Student: The target is a tetratricopeptide repeat protein from Burkholderiaceae, possibly one domain of it: MESDRTYLDAYLNLGCLLSECGRYDDAIEVWCNALLENPDHHLLHFNLGVALEDSGRLEQALIAYRRSIELKHGFADAHFNAARIREELGQQTQAIRHYNAYRTLNRDG
The starting binder is a nanobody: DVQLVESGGGLVQPGGSLRLSCAASESPDFLSTVAWYRQGPGEQRELVAVIIVEDHKAYADSVKGRFTISRDNAKNMVYLLMSNLRPEDTAVYYCNRTSTPPWGQGTQVTVSS

The two are predicted to dock like this:
């Protein structure tokens, strides 16, 4: 079996604590190790995106959010965060596409 | 659409070294996550190394200290440098952004005297 829920939750919680303390590279390292056991877990990629965005690495954050969406197409939070970055980068058409997906997912949910 | 193509495999003696290459078909400045997997005869595919943003890396215990994953963004390449190779490293090696299809053709590494 490729995942252990208990260990994954511990990695997620530790990474979140580190990120909340502004220790973005440490959070990323924790989540990178978690990917050895859970390479396709959409939330790991989403959390990487948040840490990258919060540390100012906007283009890298978009790559992580895209990966999260590819792994879970209905993940509204990743669309919202990607839209905001696309908008900041002047990529209005791509931002609108993400905002529309976000609106659709929230209306249905 | 990013396609990944593996190369650099071959026949090598135990204790030898080999560098595998993973070429991206497009020019992304940075791939978020790329991993090397391997599949030996009759075995399940296993992840051996992963590289993510800003060159954060992790390795399976079976290759830790012997394999090094790296990236060259200017060439759109990810590498796996394999040192101190053992017969149990014999496998087809794949690079992928996920643990699911599609897979490339892979590159065969054979460690034999």
């Amino acid at each position: 079996m490729e995942s252990d829920r208990t260990y994954l939750d511990a990695y997620l919680n530790l990474g979140c604590l580190l990120s909340e303390c502004g220790r973005y590279d440490d959070a990323i390292e924790v989540w990178c190790n978690a990917l050895l056991e859970n390479p396709d877990h959409h939330l790991l990629h989403f959390n990487l995106g948040v840490a990258l965005e919060d540390s100012g690495r906007l283009e890298q954050a978009l790559i992580a959010y895209r990966r999260s969406i590819e792994l879970k197409h209905g993940f509204a939070d990743a669309h919202f965060n990607a839209a905001r970055i696309r908008e900041e980068l002047g990529q209005q058409t791509q931002a609108i596409r993400h905002y529309n997906a976000y609106r659709t997912l929230n209306r249905d949910g | 659409d990013v396609q990944l193509v593996e190369s650099g495999g071959g026949l090598v003696q135990p204790g030898g070294s080999l560098r595998l290459s993973c070429a991206a078909s497009e020019s992304p400045d940075f791939l978020s996550t790329v991993a090397w997997y391997r599949q030996g005869p009759g075995e399940q595919r296993e992840l051996v190394a992963v590289i993510i943003v800003e060159d954060h890396k992790a390795y399976a215990d079976s290759v830790k200290g012997r394999f090094t994953i790296s990236r060259d963004n200017a060439k759109n390449m990810v590498y796996l440098l394999m040192s101190n190779l053992r017969p149990e490293d014999t496998a087809v090696y794949y690079c992928n952004r996920t643990s699911t299809p599609p897979w490339g053709q892979g590159t065969q590494v054979t460690v034999s005297s």
Where does the binder sit?

Tutor: On a mostly helical face of the target. Its middle is greasy, with the target's Ile28, Cys32, Leu35, Leu36, Leu48, Leu52, Ile63 and Ala64. Around them lie polar and charged residues: Asn33, His45, Arg57, Glu59, Gln60, Arg66, Arg67 and Glu70. Pro39 and Arg57 are in loops. Numbers run straight along each chain, not in an antibody scheme. Structures and effects alike are computed, and no experiment has tested them.

Student: Trial 1 puts methionine in place of Phe30, lysine in place of His56 and methionine in place of Thr98. In the starting design, Phe30 has no lasting contact, His56 lies against the target's Asp25, Ile28 and Cys32, and Thr98 only grazes Asp40, Arg67 and Leu71. What happens?

Tutor: Predicted affinity is far lower, so the start remains the baseline. The model finds no reliable binding arrangement, which leaves no new contacts to read. The old contacts don't explain so large a drop, and three swaps together can't be told apart.

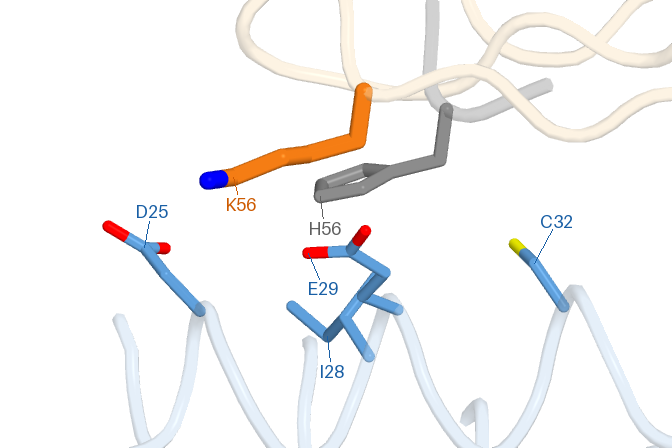
Lysine in place of His56, with the old side chain gray, the new one orange and the target's Asp25, Ile28, Glu29 and Cys32 blue. These views use one predicted model apiece and draw its polar contacts as dashes; the description keeps to bonds found in a majority of the models.

Student: Trial 2 is a single swap in CDR2, aspartate in place of Val53. The valine touches the target's Leu52 and Gln60. Does an acid work there?

Tutor: The swap is predicted to boost binding, and aspartate joins the baseline. Asp53 makes only light contact with Arg57 and Gln60, but a negative charge near Arg57 is probably favorable. Nearby, the binder's His56 side chain gains a hydrogen bond to the backbone of Asp25, and Leu31 gains Ile63, while Thr33 loses His45.

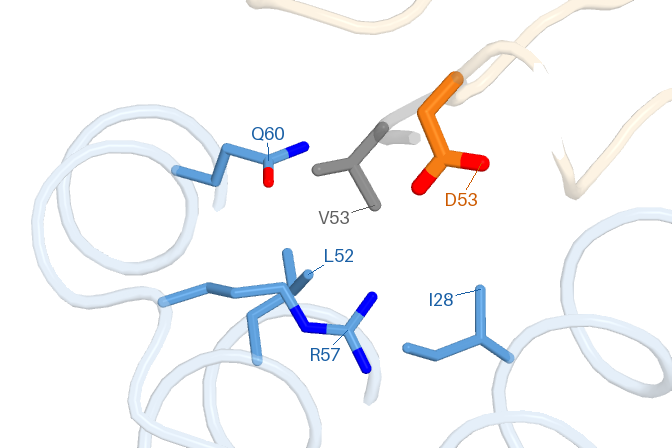
Aspartate in place of Val53, near the target's Ile28, Leu52, Arg57 and Gln60.

Student: Trial 3 places isoleucine in place of Val50, also in CDR2. The valine rests on the target's Leu36. Does one more carbon matter?

Tutor: Hardly: the variant comes out level with the baseline in the prediction, and Val50 stays. Ile50 reaches Leu35 as well as Leu36, but Arg97 loses its backbone hydrogen bond to Arg67. The likely reason for so little change is that one greasy side chain replaces another.

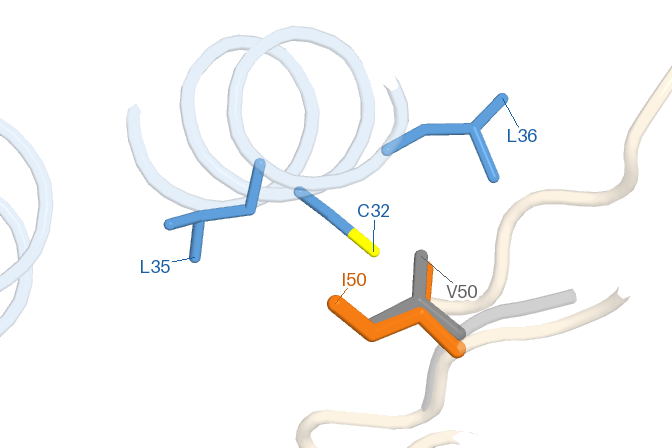
Isoleucine in place of Val50, beside the target's Cys32, Leu35 and Leu36.

Student: Trial 4 combines tryptophan in place of Leu31, leucine in place of Ile52 and histidine in place of Thr98. Leu31 meets the target's Ile63, and Ile52 sits among Ile28, Cys32, Leu35 and Leu48. Thr98 touches Pro39, and its side chain hydrogen-bonds to that residue's backbone and to Arg67; its own backbone bonds to Arg67 too. How does the trio fare?

Tutor: It scores far below the baseline, which is unchanged. Again the model can't place the variant with confidence. Any of the three established contact sets may have been upset, and nothing here shows which matters most.

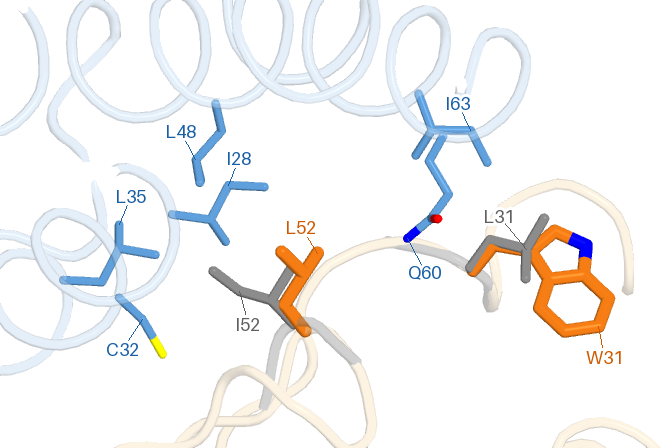
Leucine in place of Ile52 and tryptophan in place of Leu31, laid onto the earlier design's pose, with the target's Ile28, Cys32, Leu35, Leu48, Gln60 and Ile63.

Student: Trial 5 is arginine in place of Ser99, in CDR3. The serine merely brushes the target's Pro39 and Asp40. Could arginine pair with that aspartate?

Tutor: The prediction says otherwise: this swap is expected to diminish binding severely, and Ser99 is kept. No dependable pose emerges, so no pairing can be seen. Size is the likelier problem, since a long side chain replaces a very small one.

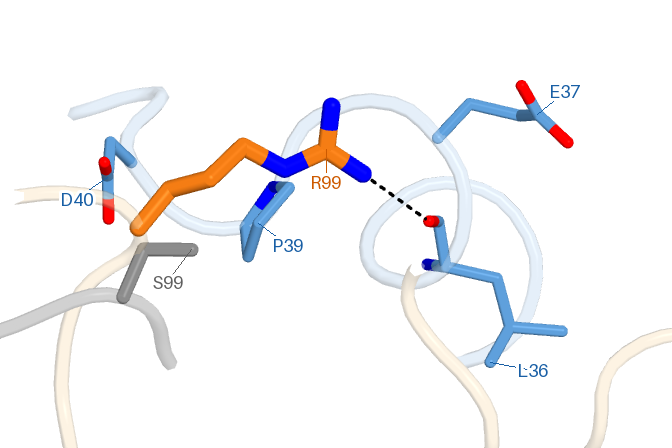
Arginine in place of Ser99, near the target's Leu36, Glu37, Pro39 and Asp40.

Student: Trial 6 has glutamine in place of Tyr59, glycine in place of Arg97 and arginine in place of Thr98. Tyr59 skims the target's Leu36. Arg97 forms a salt bridge with Glu70 and a backbone hydrogen bond to Arg67, though its charge sits close to that arginine's. Thr98 still has its bonds to Pro39 and Arg67. What is the result?

Tutor: Predicted affinity falls far below the baseline's, and none of the swaps is kept. The pose is too uncertain to interpret. Losing the charge that pairs with Glu70 may contribute, but the trial doesn't isolate it.

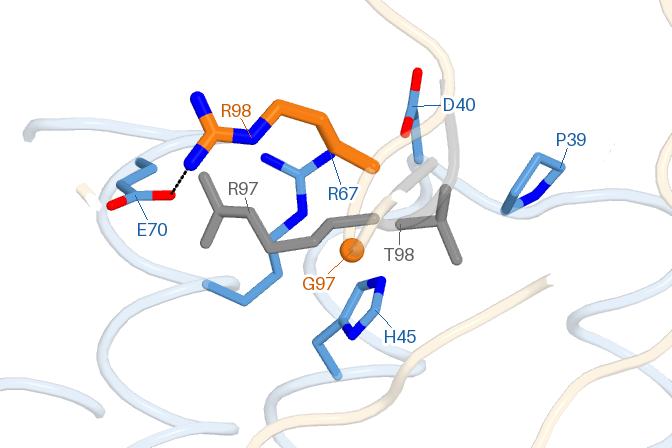
Arginine in place of Thr98 and glycine in place of Arg97, near the target's Pro39, Asp40, His45, Arg67 and Glu70.

Student: Trial 7 sets glutamate in place of Ile52, tyrosine in place of Lys57 and alanine in place of Ser99. Ile52 still sits in its greasy pocket of Ile28, Cys32, Leu35 and Leu48, Lys57 grazes Cys32, and Ser99 brushes Pro39 and Asp40. Where does this go?

Tutor: Far behind the baseline in the prediction, which stands. The binder also docks differently: Glu52 now forms salt bridges with the target's Arg66 and Arg86, close to the like charge of Glu59. Tyr57 has no lasting contact, and Ala99 lightly touches Leu52, Gln60 and Ile63. An acid probably suits the old greasy pocket poorly, though the other two swaps may play a part.

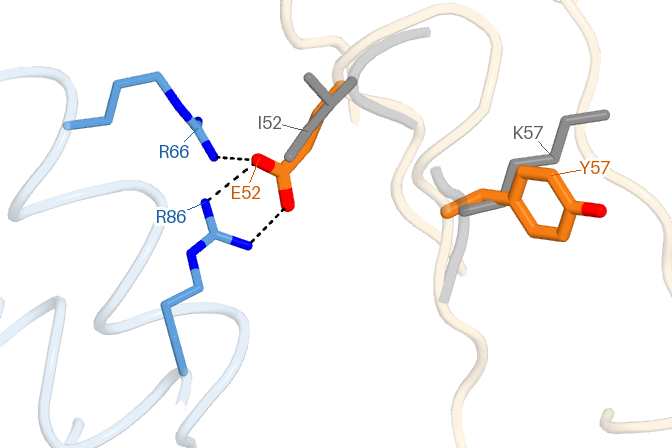
Glutamate in place of Ile52 and tyrosine in place of Lys57, with the old binder laid onto the new pose and the target's Arg66 and Arg86 shown.

Student: Trial 8 brings isoleucine in place of Thr33, isoleucine in place of Val50 and leucine in place of Thr98. Thr33 grazes the target's Leu35, Val50 rests on Leu36, and Thr98 holds its hydrogen bonds to Pro39 and Arg67. Is giving up those bonds affordable?

Tutor: Apparently so: the trio scores above the baseline, and all three swaps are carried forward. Ile33 meets Leu48, Ile50 covers Cys32, Leu35 and Leu36, and Leu98 reaches Leu35, Pro39 and His45. Added greasy contact probably outweighs the lost polar bonds. Isoleucine at 50 changed little by itself, but the credit still can't be divided.

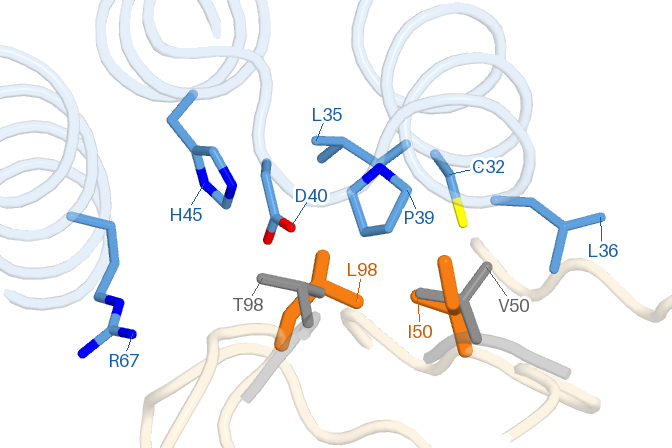
Leucine in place of Thr98 and isoleucine in place of Val50, near the target's Cys32, Leu35, Leu36, Pro39, Asp40, His45 and Arg67.

Student: Trial 9 returns to position 99, with glycine in place of Ser99. The serine now touches the target's Asp40 and Arg67 only lightly. What does removing its side chain do?

Tutor: Predicted affinity is higher, and Gly99 enters the baseline. Its backbone gains a hydrogen bond to Arg67, and Ser32 gains a backbone bond to Gln60. Asp1 forms a salt bridge with Arg66, though Ile33 and Ile52 both lose Leu48. A tight space that favors the smallest residue would fit this result and the arginine failure.

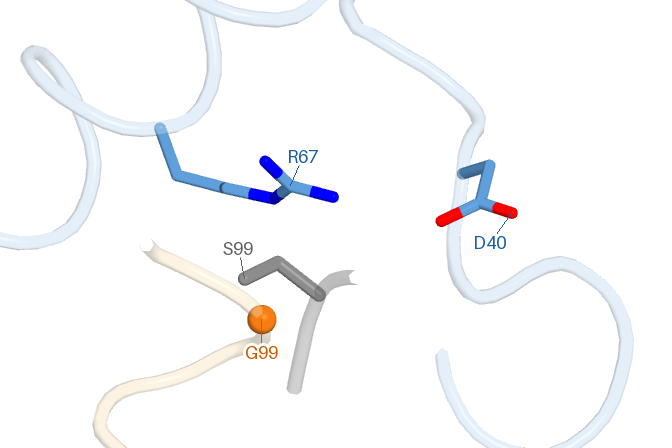
Glycine in place of Ser99, near the target's Asp40 and Arg67.

Student: Trial 10 tests arginine in place of Ile33, in CDR1. The isoleucine lies against the target's Gln60 and Ile63. Can a charge sit there?

Tutor: It is predicted to diminish binding drastically, so Ile33 stays. The model gives no trustworthy arrangement. The likely trouble is a large, charged group replacing a greasy one beside Ile63.

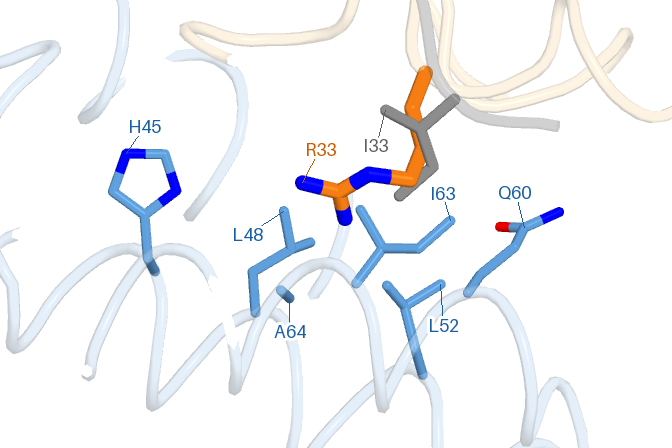
Arginine in place of Ile33, near the target's His45, Leu48, Leu52, Gln60, Ile63 and Ala64.

Student: Trial 11 joins serine in place of Asp29, lysine in place of Tyr59 and phenylalanine in place of Leu98. Asp29 has no steady partner, and Tyr59 grazes the target's Leu36. Leu98 touches His45 and Ala64, with a backbone hydrogen bond to Arg67. Does the larger ring help?

Tutor: The combination comes out behind in the prediction, by a plain margin, and the baseline holds. Phe98 touches more residues, Leu35, His45, Leu48 and Arg67, and keeps the backbone bond. Yet Ile50 loses Leu35 and Ala58 loses Asn33. The ring's bulk may disturb its neighbors, but the swaps aren't separated.

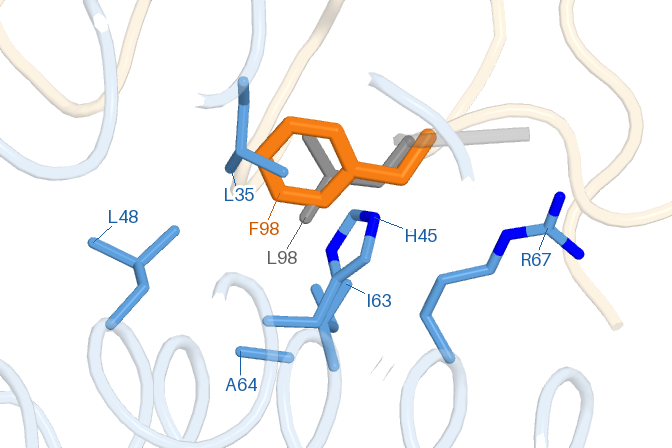
Phenylalanine in place of Leu98, near the target's Leu35, His45, Leu48, Ile63, Ala64 and Arg67.

Student: Trial 12 uses proline in place of His56, serine in place of Lys57 and glycine in place of Thr100. His56 touches the target's Asp25 and Ile28 and hydrogen-bonds to the backbone of Asp25. Lys57 has no steady contact. Thr100 lies against Arg66 and Glu70, with a hydrogen bond to Glu70. Is losing all that costly?

Tutor: Not noticeably: predicted affinity is about equal, and the baseline is retained. Pro56 touches nothing steadily, Ser57 meets Cys32, and Gly100 just grazes Arg67 and Glu70. Meanwhile Asp53 gains a hydrogen bond to Gln60, the binder's Ile52 gains the target's Leu52, and Leu98 gains Ile63. These gains probably offset the losses, which include Ser32's backbone bond to Gln60.

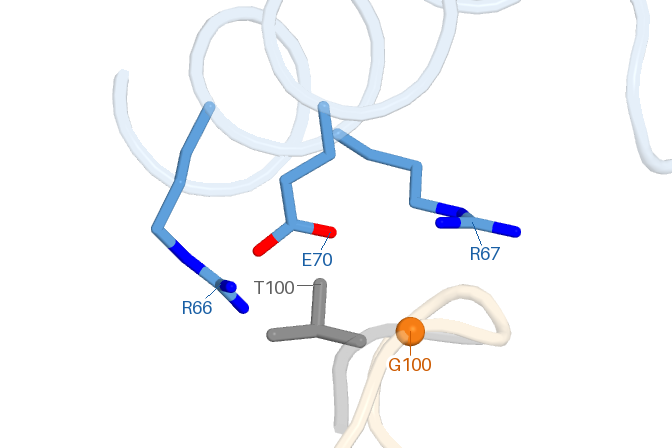
Glycine in place of Thr100, near the target's Arg66, Arg67 and Glu70.

Student: Trial 13 is asparagine in place of Leu98, alone. The leucine still has His45, Ala64 and its backbone bond to Arg67. Would a polar side chain of similar size serve?

Tutor: No, it scores far below the baseline, and Leu98 remains. Asn98 does hydrogen-bond to His45, touches Arg67 and keeps the backbone bond, but it gives up Ala64. A polar group is probably a poor exchange for greasy contact here.

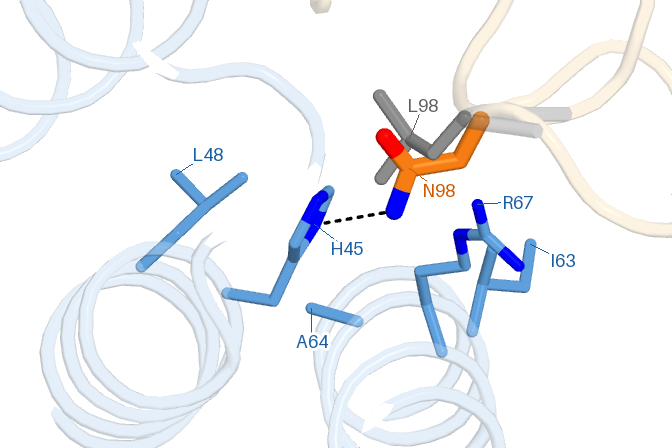
Asparagine in place of Leu98, near the target's His45, Leu48, Ile63, Ala64 and Arg67.

Student: Trial 14 groups valine in place of Ile33, phenylalanine in place of Leu98 and aspartate in place of Pro101. Ile33 touches Gln60 and Ile63, Leu98 is as before, and Pro101 skims the target's Arg66, Arg67 and Glu70. And the outcome?

Tutor: Predicted affinity is plainly lower, and the baseline stays put. Val33 keeps both of isoleucine's contacts, while Asp101 holds none. Phe98 lands as it did in trial 11, with the same losses at Ile50 and Ala58. That fits phenylalanine being too bulky, though neither trial tests it alone.

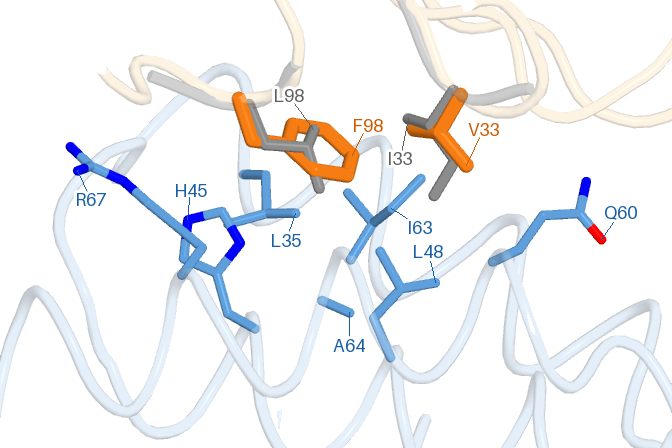
Phenylalanine in place of Leu98 and valine in place of Ile33, near the target's Leu35, His45, Leu48, Gln60, Ile63, Ala64 and Arg67.

Student: Trial 15 pairs leucine in place of Ser32 with two swaps seen before, proline in place of His56 and glycine in place of Thr100. Ser32 has a backbone hydrogen bond to the target's Gln60; His56 and Thr100 have their earlier contacts with Asp25, Ile28, Arg66 and Glu70. Does leucine change the picture?

Tutor: This set is predicted to boost binding, and all three swaps join the baseline. Leu32 lies against Glu59 and Gln60, Asp53 gains its bond to Gln60, and Lys57 gains Ile28. Pro56 and Gly100 again do little, and Asp1 loses Arg66. Leucine's larger surface probably helps, since the other two came out level in trial 12, but that trial also changed Lys57, so the comparison isn't clean.

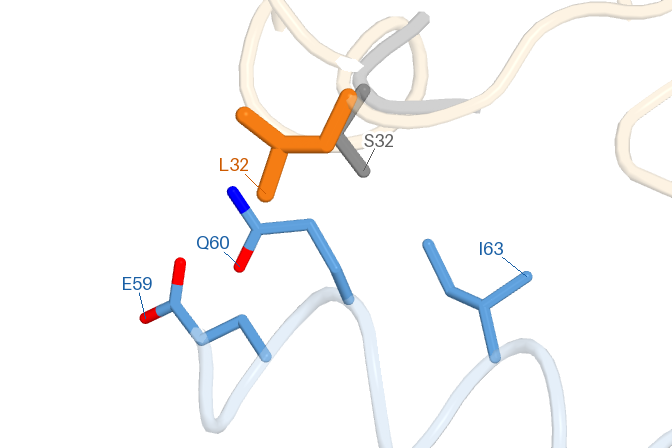
Leucine in place of Ser32, near the target's Glu59, Gln60 and Ile63.

Student: Trial 16 places tryptophan in place of Ile52, glutamate in place of Ala58 and glutamate in place of Leu98. Ile52 touches the target's Leu52, and Ala58 lies on Cys32, Asn33 and Leu36. Leu98 covers His45, Ile63, Ala64 and Arg67, with its backbone bond to Arg67. What becomes of it?

Tutor: It falls far behind in the prediction, and the baseline is unchanged. No convincing pose is found. Acids probably don't suit these largely greasy contacts, though tryptophan may share the blame.

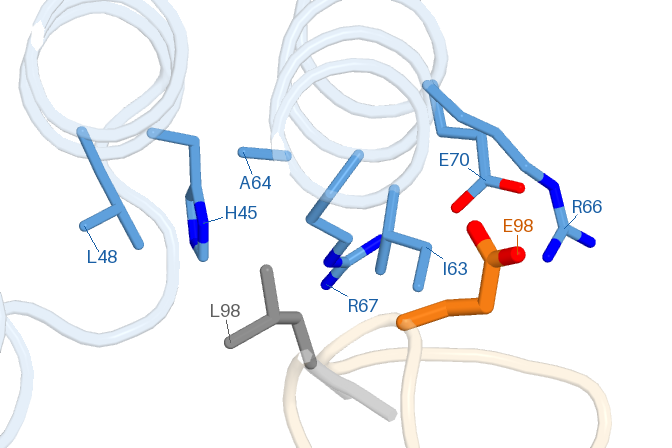
Glutamate in place of Leu98, laid onto the earlier design's pose, with the target's His45, Leu48, Ile63, Ala64, Arg66, Arg67 and Glu70.

Student: Which design is best overall?

Tutor: The one from trial 15, whose predicted affinity is far higher than the start's. It carries Leu32, Ile33, Ile50, Asp53, Pro56, Leu98, Gly99 and Gly100: DVQLVESGGGLVQPGGSLRLSCAASESPDFLLIVAWYRQGPGEQRELVAIIIDEDPKAYADSVKGRFTISRDNAKNMVYLLMSNLRPEDTAVYYCNRLGGPPWGQGTQVTVSS

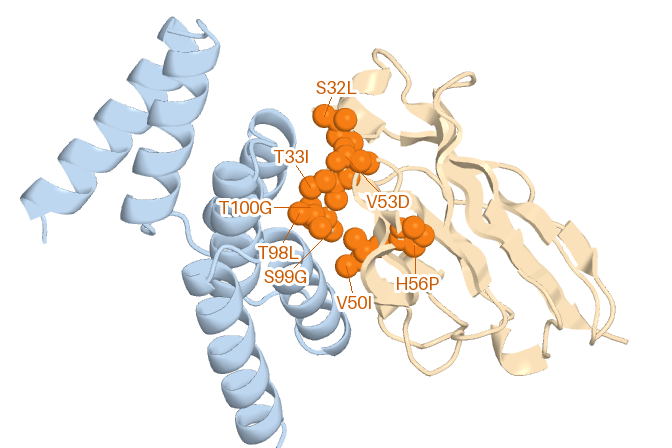
The whole final complex, with the target pale blue, the binder pale orange and the side chains that differ from the start as orange spheres.

Student: So what does this target want from a binder?

Tutor: The predictions favor a greasy core with a few well-placed polar contacts. Position 98 wants leucine, against His45, Ile63, Ala64 and Arg67: asparagine alone fails badly, and phenylalanine appears only in weaker combinations. Position 33 wants a greasy side chain such as isoleucine beside Gln60 and Ile63, not arginine. At 50, valine and isoleucine serve about equally near Cys32 and Leu36. Leu47, never varied, covers Leu35, Leu36 and Pro39.

Position 53 favors aspartate, which in the final model forms a salt bridge with Arg57 and a hydrogen bond to Gln60. Position 99 favors glycine, whose backbone bonds to Arg67; arginine is to be avoided there. Leucine at 32 looks helpful, with some doubt. Keeping Ile52, Ala58 and Arg97 is the cautious choice, because their replacements failed only in mixed trials. Positions 56 and 100 seem able to give up their side-chain contacts. Above all, the predictions advise against putting charge into the greasy center or bulk where the fit is tight.